Researcher: How does a helical minibinder compete with water for a surface of strands and loops that mixes nonpolar, polar and charged groups? The target is a CMP/dCMP-type deaminase domain-containing protein from Streptomycetaceae.

Target sequence: MIRIAFKRAIKSRCRYKVGAALVSGNRILAASANLVRNNPTVDFMHATFHAEEAVLRKVSNARGVDIYVARVDGRGRPAMAKPCERCQAALRDAGIRRIYFTVDPVTVGKMLVV

Starting binder: SVEDSKILKKAILLIAYVMIRDKLEEGKITPSQAAALRQMVADADARISAMIEDLEEDETDEKEEAIEKAIYDSYYAIQAKKDEFIAAN

Co-folded model of the target and the binder:
């Protein structure tokens, strides 16, 4: 009972929220939110939804545009948001210039998309 | 929703934070000017967080829209102040 209750509490606390924004110069072109990670032992069949892909759908042309990706943990603190390889490939195909992403409460990562 | 508002705030203020860091590194603004802009980010974060707490108590579309407006208004105010600093240097 205690082990099962602890695993369910961890599952509840592992919910991920991800936001993304497309930026050109000073102008925010589009923003989008939401990724919920499901517990793989209970509900692994749900497709993950990437905020990066959602925000790309909001614009007709993202060539040369920068993308900012922020994740927050269950307590609202900045957490690792480096895009996965699949999302990086989609950003590259869209022509995204740079990716900025939260790493932890004090660190923001940067990478060029080549 | 409340969670959407929290994430939007973080995403948009992240852009401002990165912009301030980059302009300081490029030498376009001074350390004192960067500190002033960072204070604007902190003040916006605090004000919008209070609005989100109010949204948590009684969720309405009007409150959510007001939060979104406050996020974007704060971002563009910080950008405008940065432009004023660069022009003054």
């Amino acid at each position: 009972m205690i082990r099962i209750a602890f695993k369910r509490a961890i599952k509840s606390r592992c919910r991920y929220k991800v936001g993304a924004a497309l930026v050109s110069g000073n102008r925010i072109l589009a923003a989008s939110a939401n990724l919920v990670r499901n517990n793989p032992t209970v509900d692994f069949m749900h497709a993950t939804f990437h905020a990066e892909e959602a925000v790309l759908r909001k614009v007709s042309n993202a060539r040369g545009v920068d993308i900012y990706v922020a994740r927050v943990d269950g307590r609202g603190r900045p957490a690792m948001a480096k895009p996965c390889e699949r999302c990086q490939a989609a950003l590259r195909d869209a022509g995204i210039r740079r990716i900025y992403f939260t790493v932890d409460p004090v660190t923001v990562g940067k990478m060029l998309v080549v | 929703s409340v969670e959407d508002s929290k994430i939007l705030k973080k995403a948009i203020l992240l852009i401002a934070y990165v912009m301030i860091r980059d302009k300081l590194e490029e030498g376009k603004i001074t350390p004192s000017q960067a500190a002033a802009l960072r204070q604007m980010v902190a003040d916006a974060d605090a004000r919008i967080s209070a609005m989100i707490e109010d949204l948590e108590e009684d969720e309405t579309d009007e409150k959510e829209e007001a939060i979104e407006k406050a996020i974007y208004d704060s971002y563009y105010a910080i950008q405008a102040k940065k432009d004023e600093f660069i022009a003054a240097n």

Modeller: Every structure and outcome here comes from computation rather than measurement. The starting binder has no reliably predicted position on the target, and each substitution is made in the running best and compared with it.

Researcher: With I7→F in the binder's first helix, would you expect a stronger or weaker binder?

Modeller: Weaker, by prediction. Neither version docks convincingly, so contacts cannot explain why. The start remains the running best.

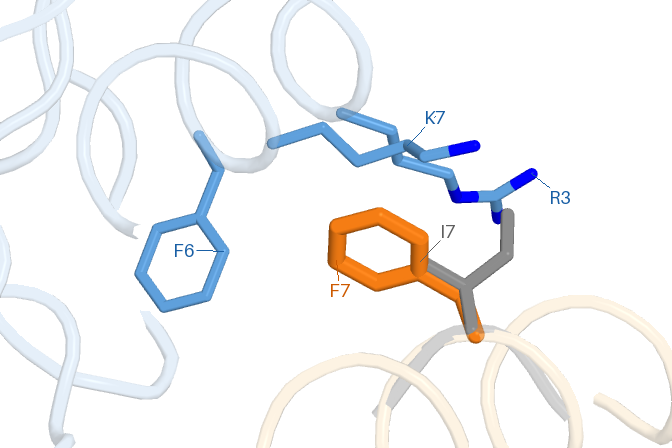
I7→F near target R3, F6 and K7, with the old binder overlaid on the new pose, the old side chain gray, the new orange and target residues blue. These views use one predicted model apiece and draw its polar contacts as dashes; a bond that most other predictions lack is treated as absent in the text.

Researcher: Predict the consequence of A11→F, in the same helix, for target engagement.

Modeller: Probably stronger engagement. The binder now has a defined position, with F11 against target A20, A21, Y68 and A70. Those small alanines plausibly leave room for a ring to cover surface that a methyl cannot reach. This design becomes the running best.

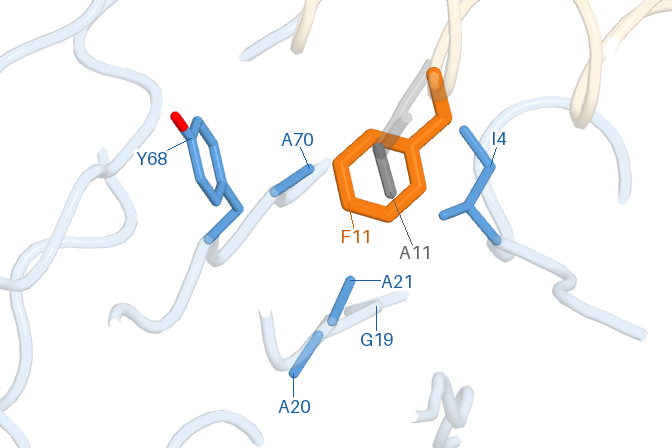
A11→F with target A20, A21, Y68 and A70.

Researcher: Classify binding after Q79→S, in helix 3, as increased, decreased or unchanged.

Modeller: Essentially unchanged in the prediction. Both side chains touch N26 in a target loop, so glutamine's extra length seems dispensable. The running best keeps Q79.

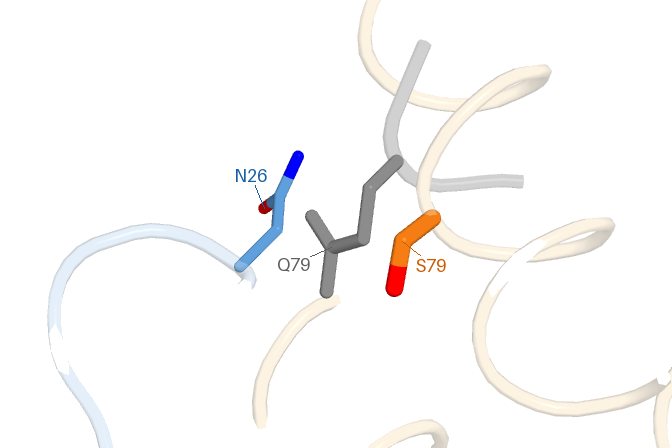
Q79→S beside target N26.

Researcher: So if I introduce I15→D in helix 1, does binding go down?

Modeller: Yes, predicted binding drops sharply. I15 rests on target V23 and Y68, whereas the aspartate design has no dependable placement. Burying a charge against those side chains is probably costly.

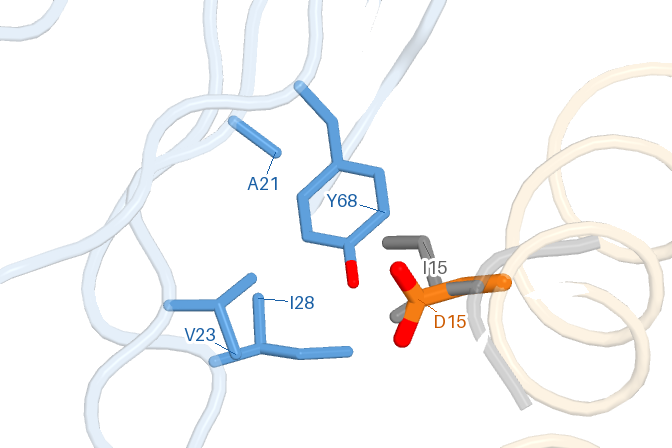
I15→D overlaid on the earlier pose, near target V23 and Y68.

Researcher: Will I12→P let the binder engage more strongly?

Modeller: No, far less strongly, as modelled. I12 contacts target I28, and with proline the docking becomes uncertain. Proline lacks a backbone amide hydrogen, so it may distort helix 1 as well as changing that fit.

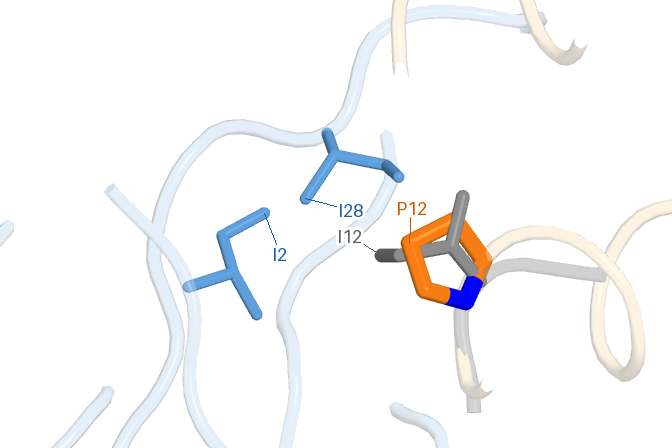
I12→P overlaid on the earlier pose, near target I2 and I28.

Researcher: Would you call the result of E68→P a stronger or weaker binder?

Modeller: Much weaker, by prediction. E68 makes no consistent target contact, yet the proline design loses its defined position. That suggests damage to helix 3 itself.

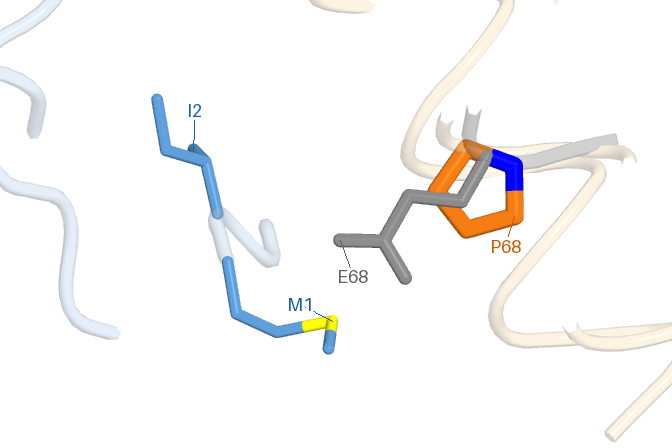
E68→P overlaid on the earlier pose, near target M1 and I2.

Researcher: What does I15→R mean for engagement?

Modeller: Much weaker predicted engagement. Packing against target V23 and Y68 gives way to an unresolved placement. Both charges fare badly here, which points to a need for nonpolar contact.

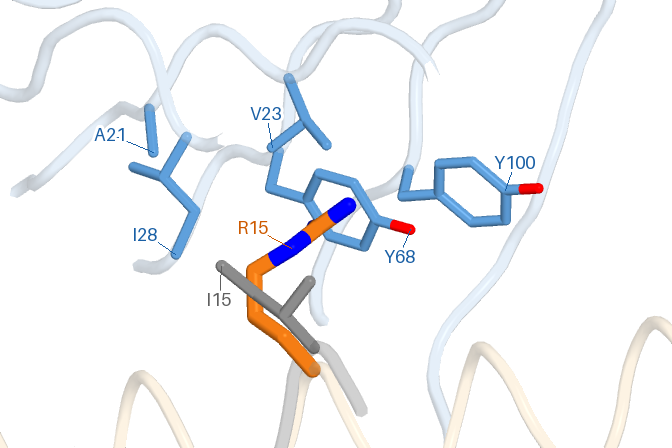
I15→R overlaid on the earlier pose, near target V23, Y68 and Y100.

Researcher: Classify the effect of I7→F on binding, now with F11 in the binder.

Modeller: Greatly increased, in the prediction. I7 touches target F6, while the new ring lies against target K17, V18, G19, A33 and V72. Binder D4 also gains a salt bridge to target K17. The same substitution hurts the starting design, so it may pay only once F11 seats the helix. The running best now carries I7→F/A11→F.

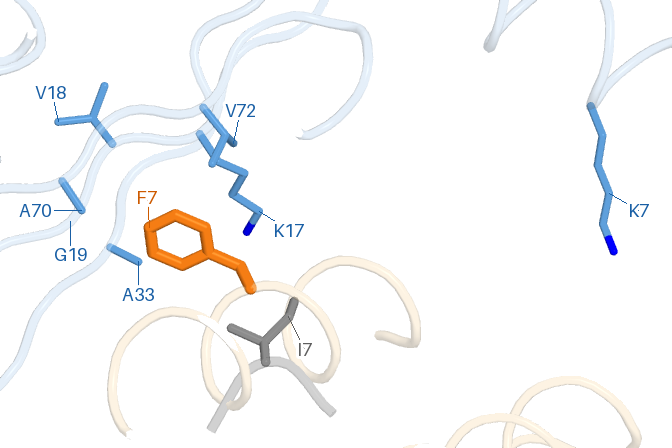
I7→F with target K17, V18, G19, A33 and V72.

Researcher: If I introduce V18→F in the binder's first helix, does binding go down?

Modeller: Yes, computed binding falls steeply. Valine meets target Y68, Y100 and V108, but phenylalanine retains only V108. Binder I15 also loses target V23, and binder R21 loses its hydrogen bond to the V108 backbone. The ring seems too bulky, levering its neighbours away.

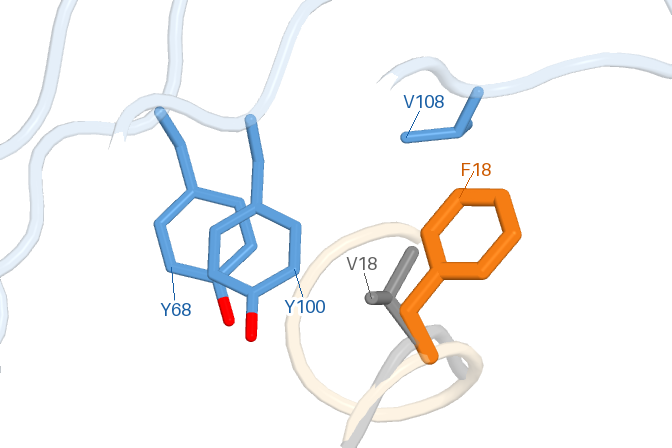
Binder V18→F with target Y68, Y100 and V108.

Researcher: Will L14→K, also in helix 1, strengthen engagement?

Modeller: No, it is expected to weaken it greatly. Leucine lies against target V108, and the lysine design cannot be placed reliably. A charged tip probably suits that nonpolar neighbour poorly.

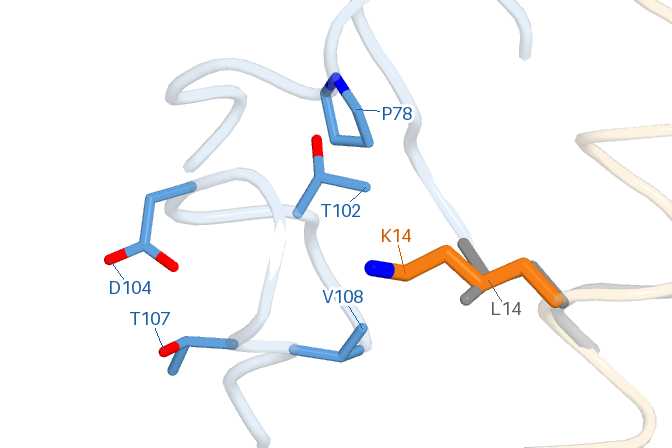
L14→K overlaid on the earlier pose, near target P78, T102 and V108.

Researcher: Would K82→N, in helix 3, make a stronger or weaker binder?

Modeller: A far weaker one, as modelled. K82 hydrogen-bonds to target N26, and with asparagine no convincing arrangement emerges. Asparagine can form hydrogen bonds too, but may be too short to make this one.

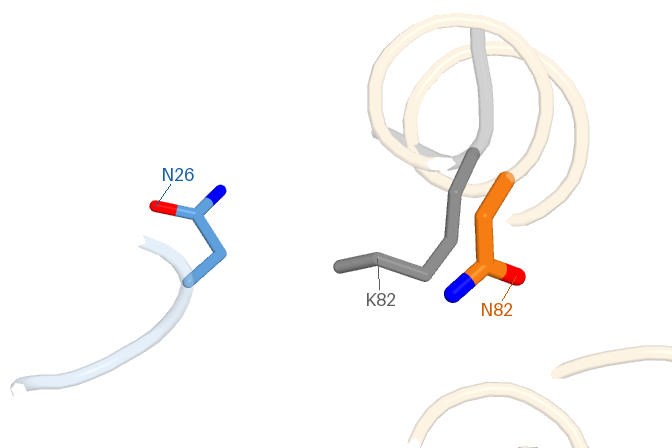
K82→N beside target N26.

Researcher: Predict the consequence of I15→V.

Modeller: Much weaker engagement is expected. Valine keeps target Y68 but loses V23. Nonpolar character alone appears insufficient here, and isoleucine's extra carbon probably supplies the necessary reach.

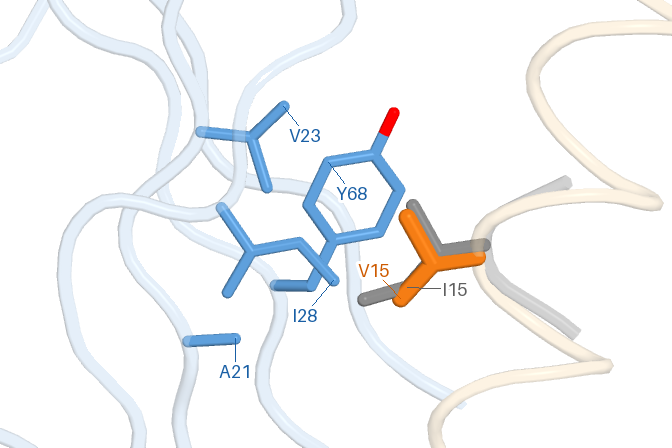
I15→V with target V23 and Y68.

Researcher: Is binding increased, decreased or unchanged by I12→M?

Modeller: Heavily decreased, by prediction. Isoleucine's contact with target I28 gives way to uncertain docking. Methionine is nonpolar and suits helices, so the branched shape may matter, though the contacts do not settle it.

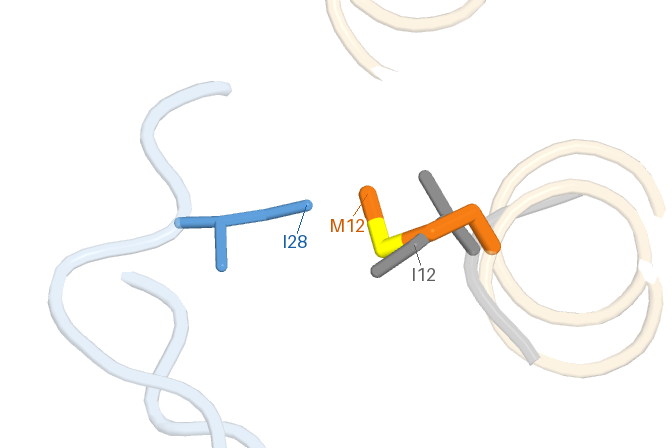
I12→M overlaid on the earlier pose, near target I28.

Researcher: Does binding go down with Y72→V in helix 3?

Modeller: Yes, modelled binding drops a long way. Tyrosine reaches target I28, while valine makes no lasting target contact, presumably because it cannot span the gap.

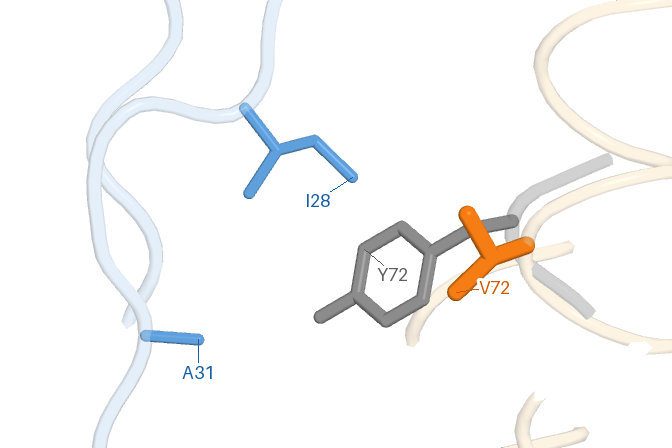
Y72→V with target I28 and A31.

Researcher: Will Y76→R, a turn further along, let the binder engage more strongly?

Modeller: No, far less strongly in the prediction. Y76 leans on target R27 and hydrogen-bonds to the backbone of target I28. The arginine design has no settled position, perhaps because it removes the ring and puts like charges together.

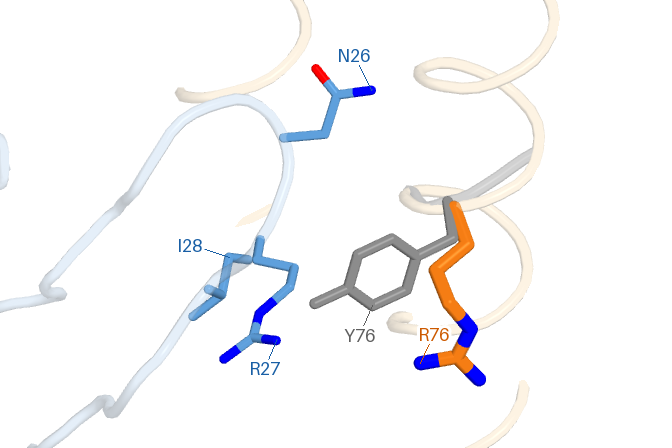
Y76→R overlaid on the earlier pose, near target N26, R27 and I28.

Researcher: With K10→F in helix 1, is the binder stronger or weaker?

Modeller: Stronger, as computed. Lysine's hydrogen bond to the backbone of target G76 is exchanged for ring contacts with target V72 and P78. Covering that nonpolar surface is plausibly worth more than a bond for which water competes. This substitution joins the running best.

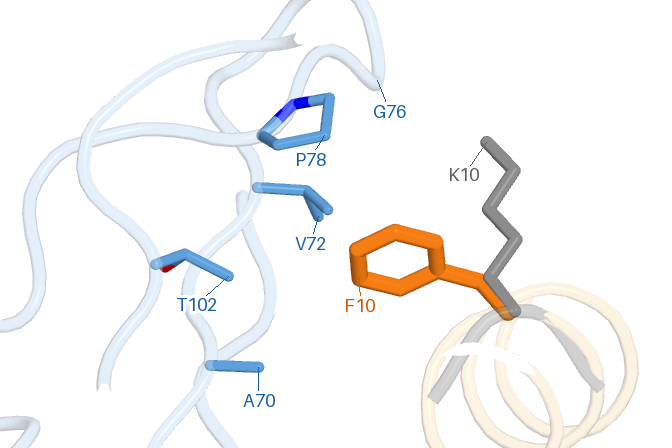
K10→F with target V72, G76 and P78.

Researcher: Predict what Q79→A does to engagement.

Modeller: Probably little change. Alanine, like glutamine, touches target N26. Binder M19 gains contact with target N26, and binder D22 with target Y100, without a clear predicted benefit. Q79 stays.

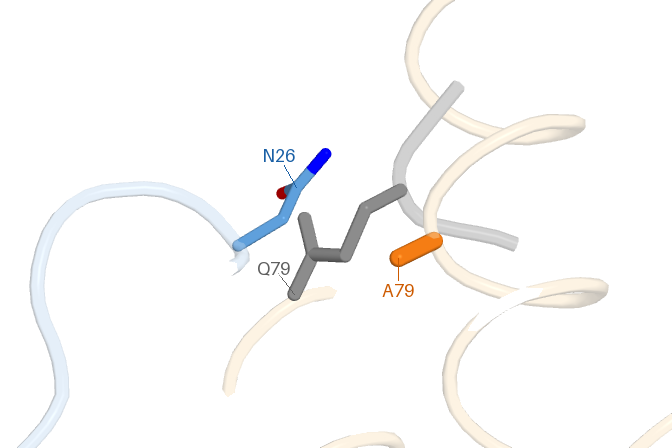
Q79→A beside target N26.

Researcher: Which design is best overall?

Modeller: The one carrying I7→F/K10→F/A11→F. Its interface is confidently modelled, and its predicted binding is far better than the start's.

Final sequence: SVEDSKFLKFFILLIAYVMIRDKLEEGKITPSQAAALRQMVADADARISAMIEDLEEDETDEKEEAIEKAIYDSYYAIQAKKDEFIAAN

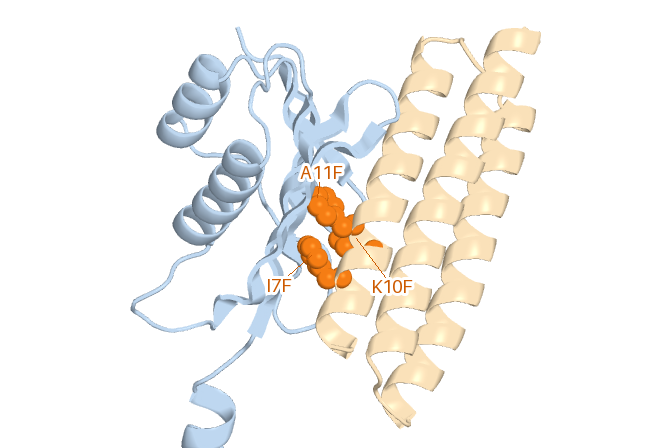
The final complex, with the target pale blue, the binder pale orange and the side chains of I7→F/K10→F/A11→F as orange spheres.

Researcher: What does this target want from a binder?

Modeller: The predictions favor aromatic rings at binder positions 7, 10 and 11, covering the target's glycine- and alanine-rich strands and nearby V72 and P78. F7 helps with F11 already present. Further along helix 1, they favor closely fitted aliphatic side chains at I12, L14, I15 and V18. Polar contacts flank these: binder D4 pairs with target K17, R21 with the target V108 backbone, and D22 with target Y100 and K110.

On helix 3, they favor tyrosines at 72 and 76 for target I28 and R27, and a lysine at 82 for target N26. Binder Y75 and D83 also meet N26, though no substitution tests them, while position 79 tolerates smaller residues.

They argue against charge at binder position 15, lysine at 14, arginine at 76, a bulky ring at 18, methionine at 12, shortening 15, 72 or 82, and proline within the helices.